The binder covers a patch of β-strands and their neighbouring loops, where exposed aromatic and small aliphatic side chains lie among charged ones. The target is a penicillin-binding C-terminal domain-containing protein from Brachybacterium sp. UMB0905, possibly just one domain of it, and the binder is a nanobody, numbered sequentially along its chain.

Target: MGLGGAPALPSGSLLLENVHRSGGVVNAQVRLARAGTVRAYLWDGTTVLGALDATEHRGGNHRITVELAGKAADGATVRLVASLETANGTAAAASPVD

Starting nanobody: QVQLVESGGGLVQPGGRLRLSCAASGFTSRPEIMQWYRQSPGTERELVAAIFVFINIIDYGDSVKGRFTISRDNAKTTVYLEMNSLKPEDTATYYCSAYYRSKNYWGRGTQVTVSS

Predicted complex (target, then binder):
């Protein structure tokens, strides 16, 4: 199975940086090559533990904060999974949260 | 009332194959994530496969990469798991789950047993 409907944006269109947990939230910087809708999820492999509602952002560097709304399964790695959706395509990235 | 019902489990010999189905009802729009996980008694649940529907990413658990394939029907909310080269270690209850309108949903599970 390949990607669904929209084509992929060029490599580097969405980058995650400085992903870290602080108390009950996960912070990250997102670098966007262009304006679009950003979505993000905290996901432990079986359960979504938090999500950022879809939000429009200009291109450039932005900070996002996602609240943890639950506990990860024992031994599971929580990842921040993010996407940039535009009229011309979609980009995605994921990073472990340490 | 969202409902997830798994089917297709059973007993199979090592090296065999199975296809699991997850019939979903009660969704009025596409769920954001559809996935399979598994659990054996006394163990933690383990990711098998997930589709992040809106961003078109598929992820697999390390232990099943190259052997299992997740897919979904384009016109329906049904999700499938093709399981090849089955090993005794794949024995578990397999659960379908979905993230929809800010809530996690789980099915009851279907048993897969790979006899050694």
């Amino acid at each position: 199975m390949g990607l669904g409907g929209a084509p992929a944006l060029p490599s580097g269109s969405l980058l995650l940086e400085n992903v870290h947990r602080s108390g009950g939230v996960v912070n990250a910087q997102v670098r966007l090559a262009r304006a679009g809708t950003v979505r993000a999820y905290l996901w432990d492999g079986t359960t979504v533990l938090g999500a950022l509602d879809a939000t429009e952002h200009r291109g450039g560097n932005h900070r996002i904060t996602v609240e943890l709304a639950g506990k990860a399964a024992d031994g599971a790695t929580v990842r921040l999974v993010a996407s940039l959706e535009t009229a011309n395509g979609t980009a995605a990235a994921a990073s472990p949260v340490d | 009332q969202v409902q997830l019902v798994e089917s297709g489990g059973g007993l199979v010999q090592p090296g065999g194959r199975l296809r699991l189905s997850c019939a979903a009802s009660g969704f009025t729009s596409r769920p954001e994530i559809m996935q399979w996980y598994r659990q054996s008694p006394g163990t933690e649940r383990e990711l098998v496969a997930a589709i992040f529907v809106f961003i078109n990413i598929i992820d697999y658990g390390d232990s099943v990469k190259g052997r299992f394939t997740i897919s979904r029907d384009n016109a329906k909310t049904t999700v499938y798991l093709e399981m090849n080269s089955l090993k005794p270690e794949d024995t578990a209850t397999y659960y379908c789950s979905a993230y929809y309108r800010s809530k996690n949903y789980w099915g009851r599970g279907t048993q897969v047993t790979v006899s050694s």

All structures and binding effects here are inferred by computation, not observed in experiments.

At the start, the binder's CDR2 lies over target R39, W43, V81, S83 and A92, while CDR1 and CDR3 meet Y41 and the stretch from T46 to V48. Edits always refer to the binder, and each variant is compared with the baseline, the best design so far.

Y99→L is predicted to impair binding severely. The CDR3 tyrosine rests against target Y41 and V48, and with leucine no reliable complex emerges. Hydrophobicity alone seems insufficient here, perhaps because the site needs a broad, flat ring.

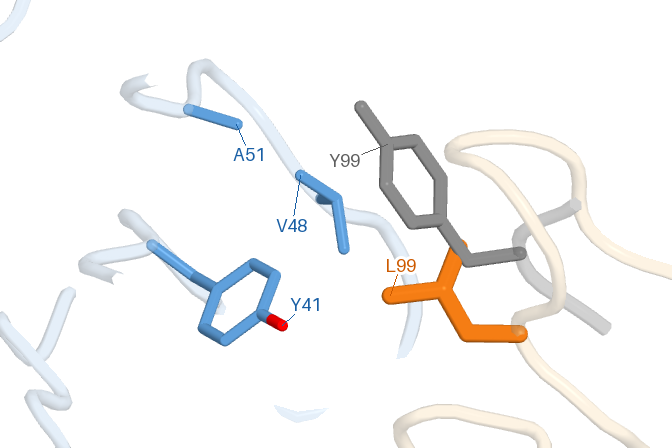
Y99→L near target Y41, V48 and A51, with the old side chain gray, the new one orange and target residues blue. Here and below, any dashes link polar atoms that lie close in one sampled model; a bond that most other predictions lack is treated as absent in the text.

F54→E/I55→A/S102→R gives a predicted loss. In CDR2, F54 lies against target R39 and I55 against S83, while S102 in CDR3 has no steady partner. The variant's placement is uncertain, so no single edit can be blamed.

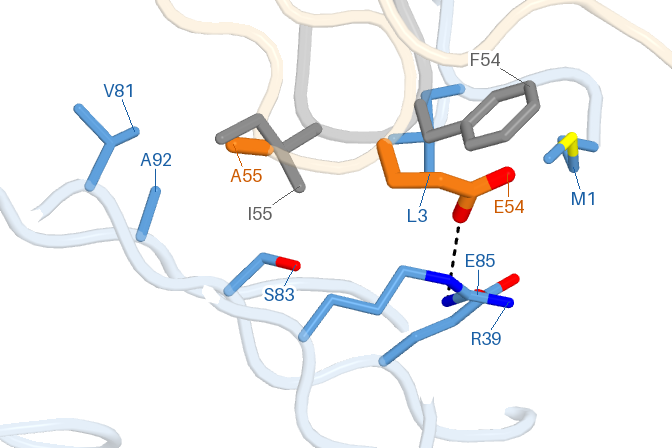
F54→E and I55→A, with target R39, S83, E85 and A92.

With A50→H/I51→L/I58→W, all in CDR2, predicted affinity falls sharply. Only A50 has a steady target contact, with W43. Histidine may crowd that ring, but there is no dependable pose to check, and the other edits could disturb the loop.

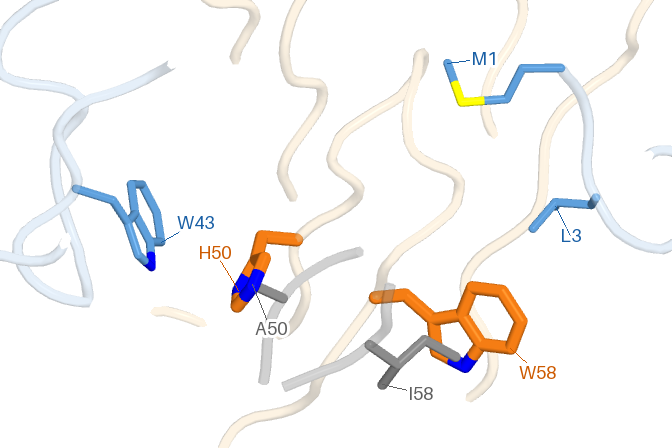
I58→W and A50→H, with target M1, L3 and W43.

Q35→S/N56→D is expected to be a weaker binder, and its position is unresolved. Q35 in CDR1 hydrogen-bonds to target W43 and the T46 backbone, and N56 in CDR2 to the G4 backbone. Serine may be too short, and aspartate cannot donate a hydrogen bond as asparagine can.

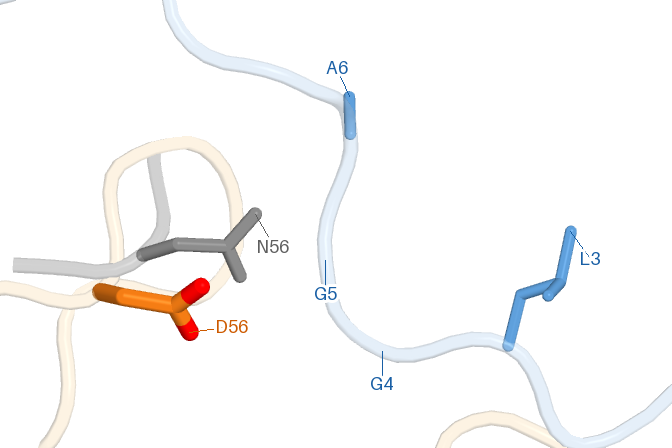
N56→D beside target L3, G4, G5 and A6.

F54→E/I57→W/N104→Y is predicted to improve binding and becomes the baseline. Where I57 touched only target A92, tryptophan spans W43, R79, V81 and A94, plausibly the main benefit, though it is not tested alone. E54 gives up the R39 contact, and Y104 in CDR3 keeps asparagine's contacts with T47 and the V48 backbone. The binder also shifts: Q35 loses its hydrogen bonds, while framework Y37 forms one to the target's T46 backbone and D59 in CDR2 forms one to W43.

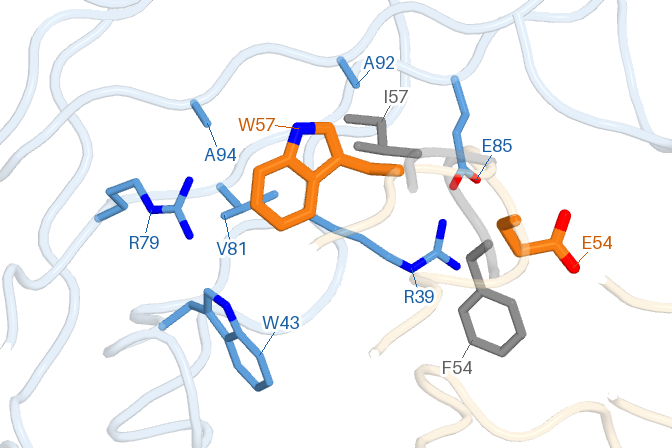
I57→W and F54→E, with target R39, W43, R79, V81, E85 and A94.

The modelled interaction gets stronger with V53→I/S102→R, and both edits are carried forward. Binder position 53 has no steady target contact either way. Unlike serine, R102 reaches the target, forming a salt bridge with D53 and a hydrogen bond to the A51 backbone, which makes it the likelier contributor.

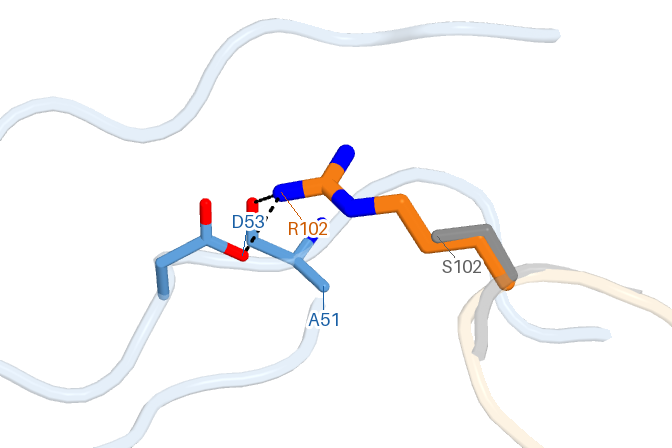
S102→R with target A51 and D53.

I33→T/F52→D/D59→L brings a large predicted loss and no trustworthy pose. I33 in CDR1 only grazes target V48, but F52 in CDR2 nestles among Y41, W43 and V81, where a charge would probably be costly to bury. Leucine also cannot make D59's hydrogen bond to W43 or its salt bridge with R79.

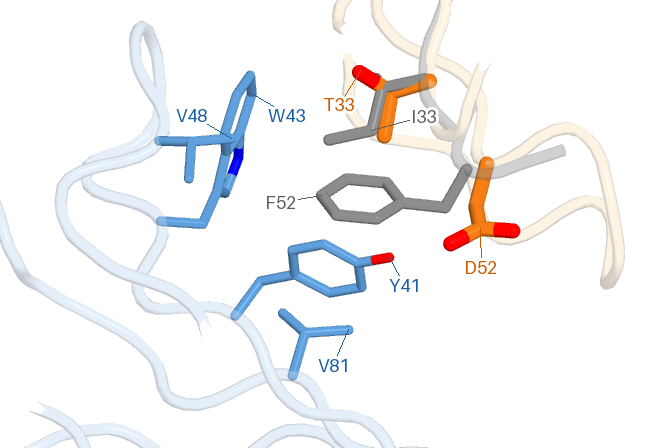
F52→D and I33→T laid onto the earlier design's pose, with target Y41, W43, V48 and V81.

For R30→N/W57→F/R102→S, predicted affinity falls. Position 30 in CDR1 has no steady contact before or after. The smaller F57 keeps target V81 and A94 but loses W43 and R79, and S102 gives up A51 and D53. Either retreat could account for the result.

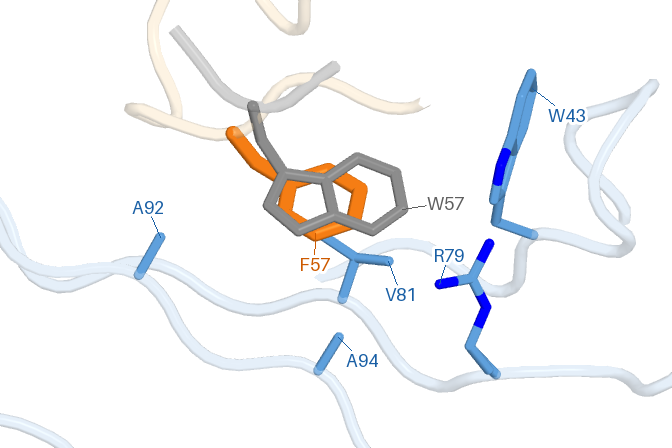
W57→F with target W43, R79, V81, A92 and A94.

Q35→K/D59→V/Y99→M is expected to be a much weaker binder, with no settled pose. It puts a charge where Q35 brushes target W43 and T46, removes D59's polar bonds, and takes the ring away from Y41 and V48. Their separate costs are unknown.

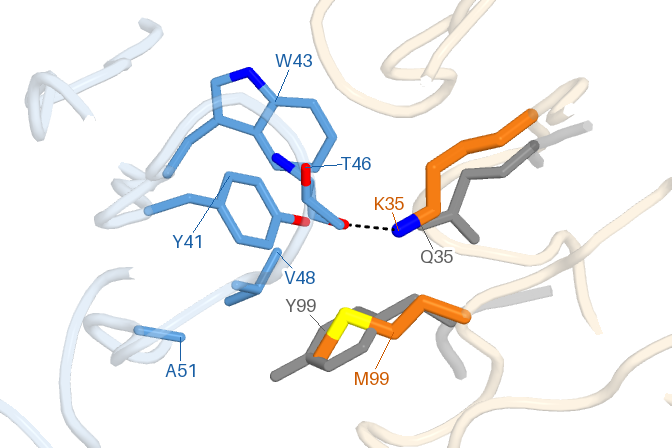
Y99→M and Q35→K, with target Y41, W43, T46, V48 and A51.

A50→N/D59→L/Y99→I likewise is predicted to impair binding heavily, and the complex cannot be placed with confidence. A50 and D59 both meet target W43, so a larger residue at one and a nonpolar one at the other may spoil that fit. Losing the Y99 ring could also be enough.

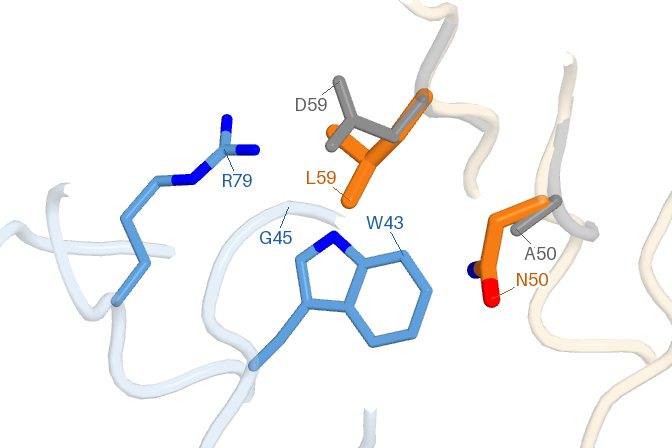
D59→L and A50→N laid onto the earlier design's pose, with target W43, G45 and R79.

S29→Y leaves predicted affinity about the same and is not kept. Neither side chain at this CDR1 position engages the target steadily. A hydrogen bond from binder N56 to the target's G4 backbone appears, without evident benefit.

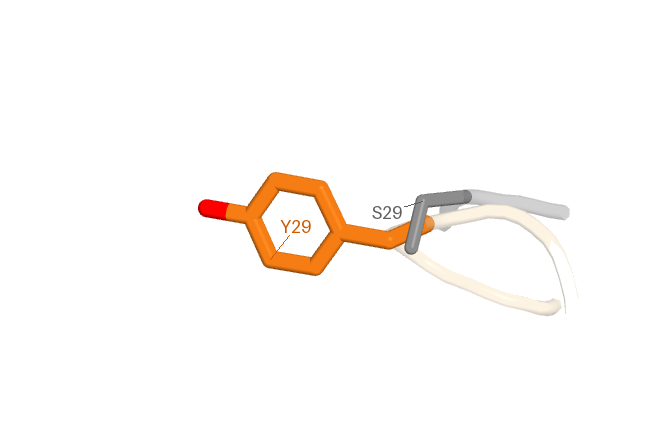
S29→Y, with no target residue close enough to draw.

I55→A produces a large predicted gain and joins the baseline. Isoleucine presses on target S83 and A92, whereas alanine only skims S83, T90 and A92. Elsewhere, binder E32 gains a hydrogen bond to Y41, I33 meets that same ring, and E54 settles against R39. Removing bulk seems to let the binder seat better. All three edits of F54→E/I55→A/S102→R are now in the baseline, despite their predicted loss on the starting design, so context evidently matters.

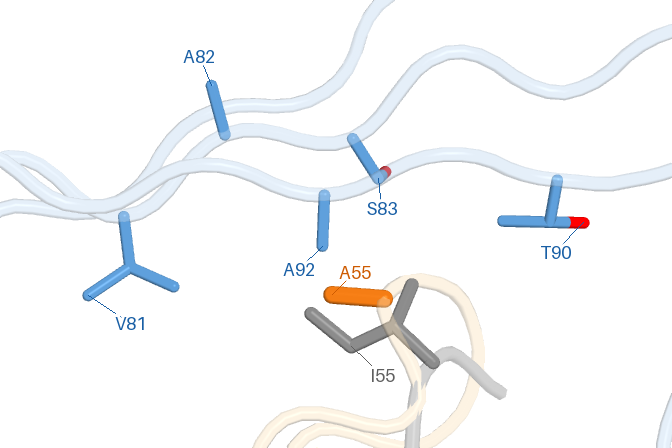
I55→A with target V81, A82, S83, T90 and A92.

S29→Y, made on this new baseline, has essentially no effect on predicted binding. The position still lacks a steady partner on the target, and serine stays.

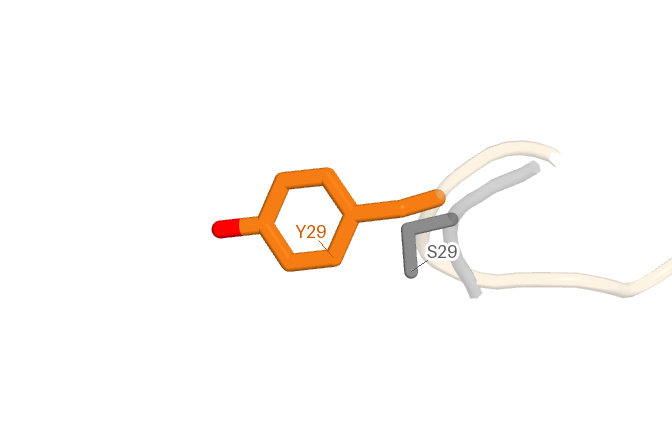
S29→Y, again with no target residue near enough to show.

With R30→K/I33→V/Y100→V, predicted affinity rises, and the variant becomes the baseline. Positions 30 and 100 make no steady target contact, while the shorter V33 trades target Y41 for V48. Binder F52 gains contact with V48, D59 with W43 and Y99 with A51, although R102 loses some packing against A51. This suggests a subtle resettling that cannot be credited to one edit.

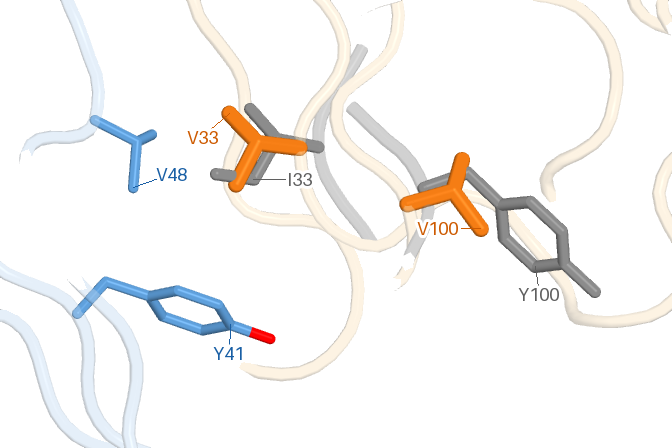
I33→V and Y100→V, with target Y41 and V48.

The modelled interaction gets much weaker with F52→L. Leucine still touches target Y41, W43 and V81 but misses V48. Binder E32 loses its hydrogen bond to Y41, and W57 and D59 lose packing against W43, which Q35's renewed contacts do not offset. The phenyl ring appears to support the surrounding interface as well as fill its own site.

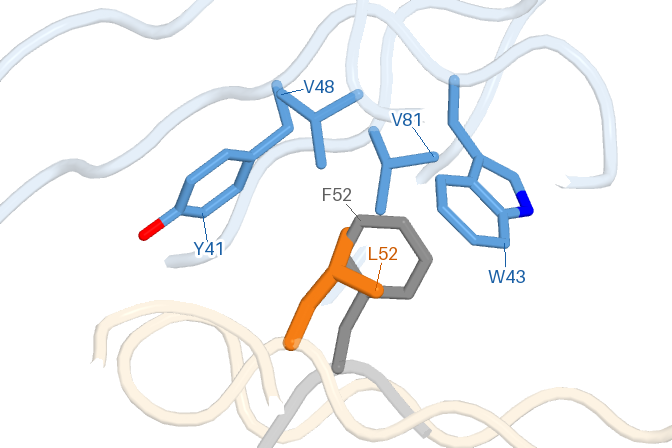
F52→L among target Y41, W43, V48 and V81.

F52→Y/A55→Y/D59→S results in a large predicted loss, with no convincing pose. It adds a hydroxyl in F52's hydrophobic site, puts bulk back beside target S83 and A92, and shortens the side chain that hydrogen-bonds to W43. Any of these could be responsible.

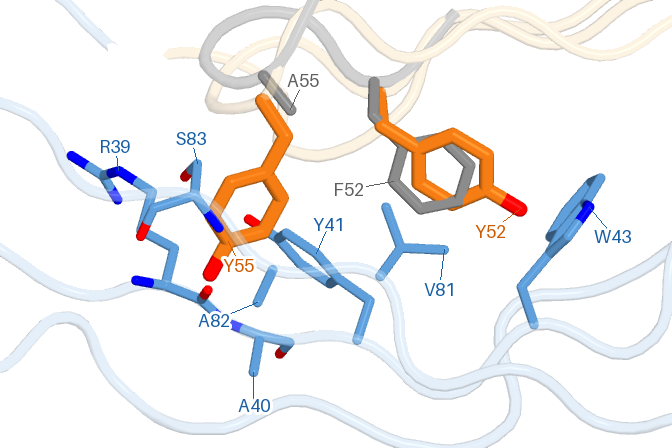
F52→Y and A55→Y laid onto the earlier design's pose, with target R39, Y41, W43, V81 and S83.

The best design overall carries R30→K/I33→V/V53→I/F54→E/I55→A/I57→W/Y100→V/S102→R/N104→Y. It has a confidently modelled interface and is expected to be a much stronger binder than the starting nanobody.

Final nanobody: QVQLVESGGGLVQPGGRLRLSCAASGFTSKPEVMQWYRQSPGTERELVAAIFIEANWIDYGDSVKGRFTISRDNAKTTVYLEMNSLKPEDTATYYCSAYVRRKYYWGRGTQVTVSS

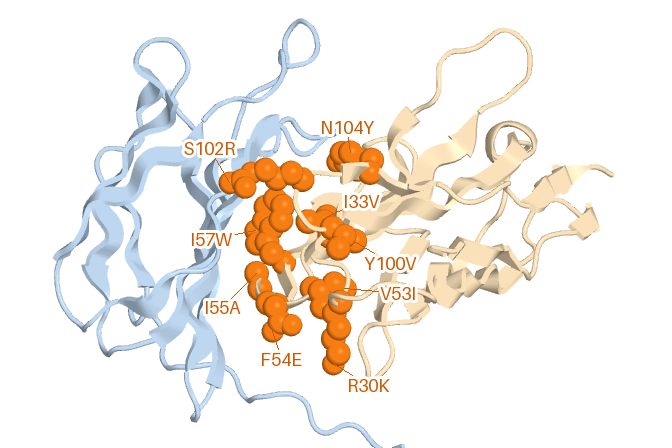
The whole final complex, with the target pale blue, the binder pale orange and side chains that differ from the start as orange spheres.

For this target, the predictions favor aromatic coverage of Y41, W43, V48 and V81. Binder F52 touches all four, flanked by Y99 over Y41, V48 and A51, and W57 over W43, V81 and A94. They also favor a small residue at binder position 55, facing target S83 and A92. Single edits support F52, Y99 and A55, while the case for W57 rests on combined edits.

Around that core, the favored design keeps a small A50 and a hydrogen-bonding D59 against target W43, and extends a positive R102 to target D53, although none of these is tested in isolation. Binder E32 hydrogen-bonds to target Y41, and Y37 and Y104 to the backbone at T46 and V48. The predictions argue against leucine in place of the rings at 52 and 99, against bulk at 55 and, more tentatively, against enlarging 50 or replacing D59. Tyrosine at 29, out of the target's reach, offers no predicted advantage.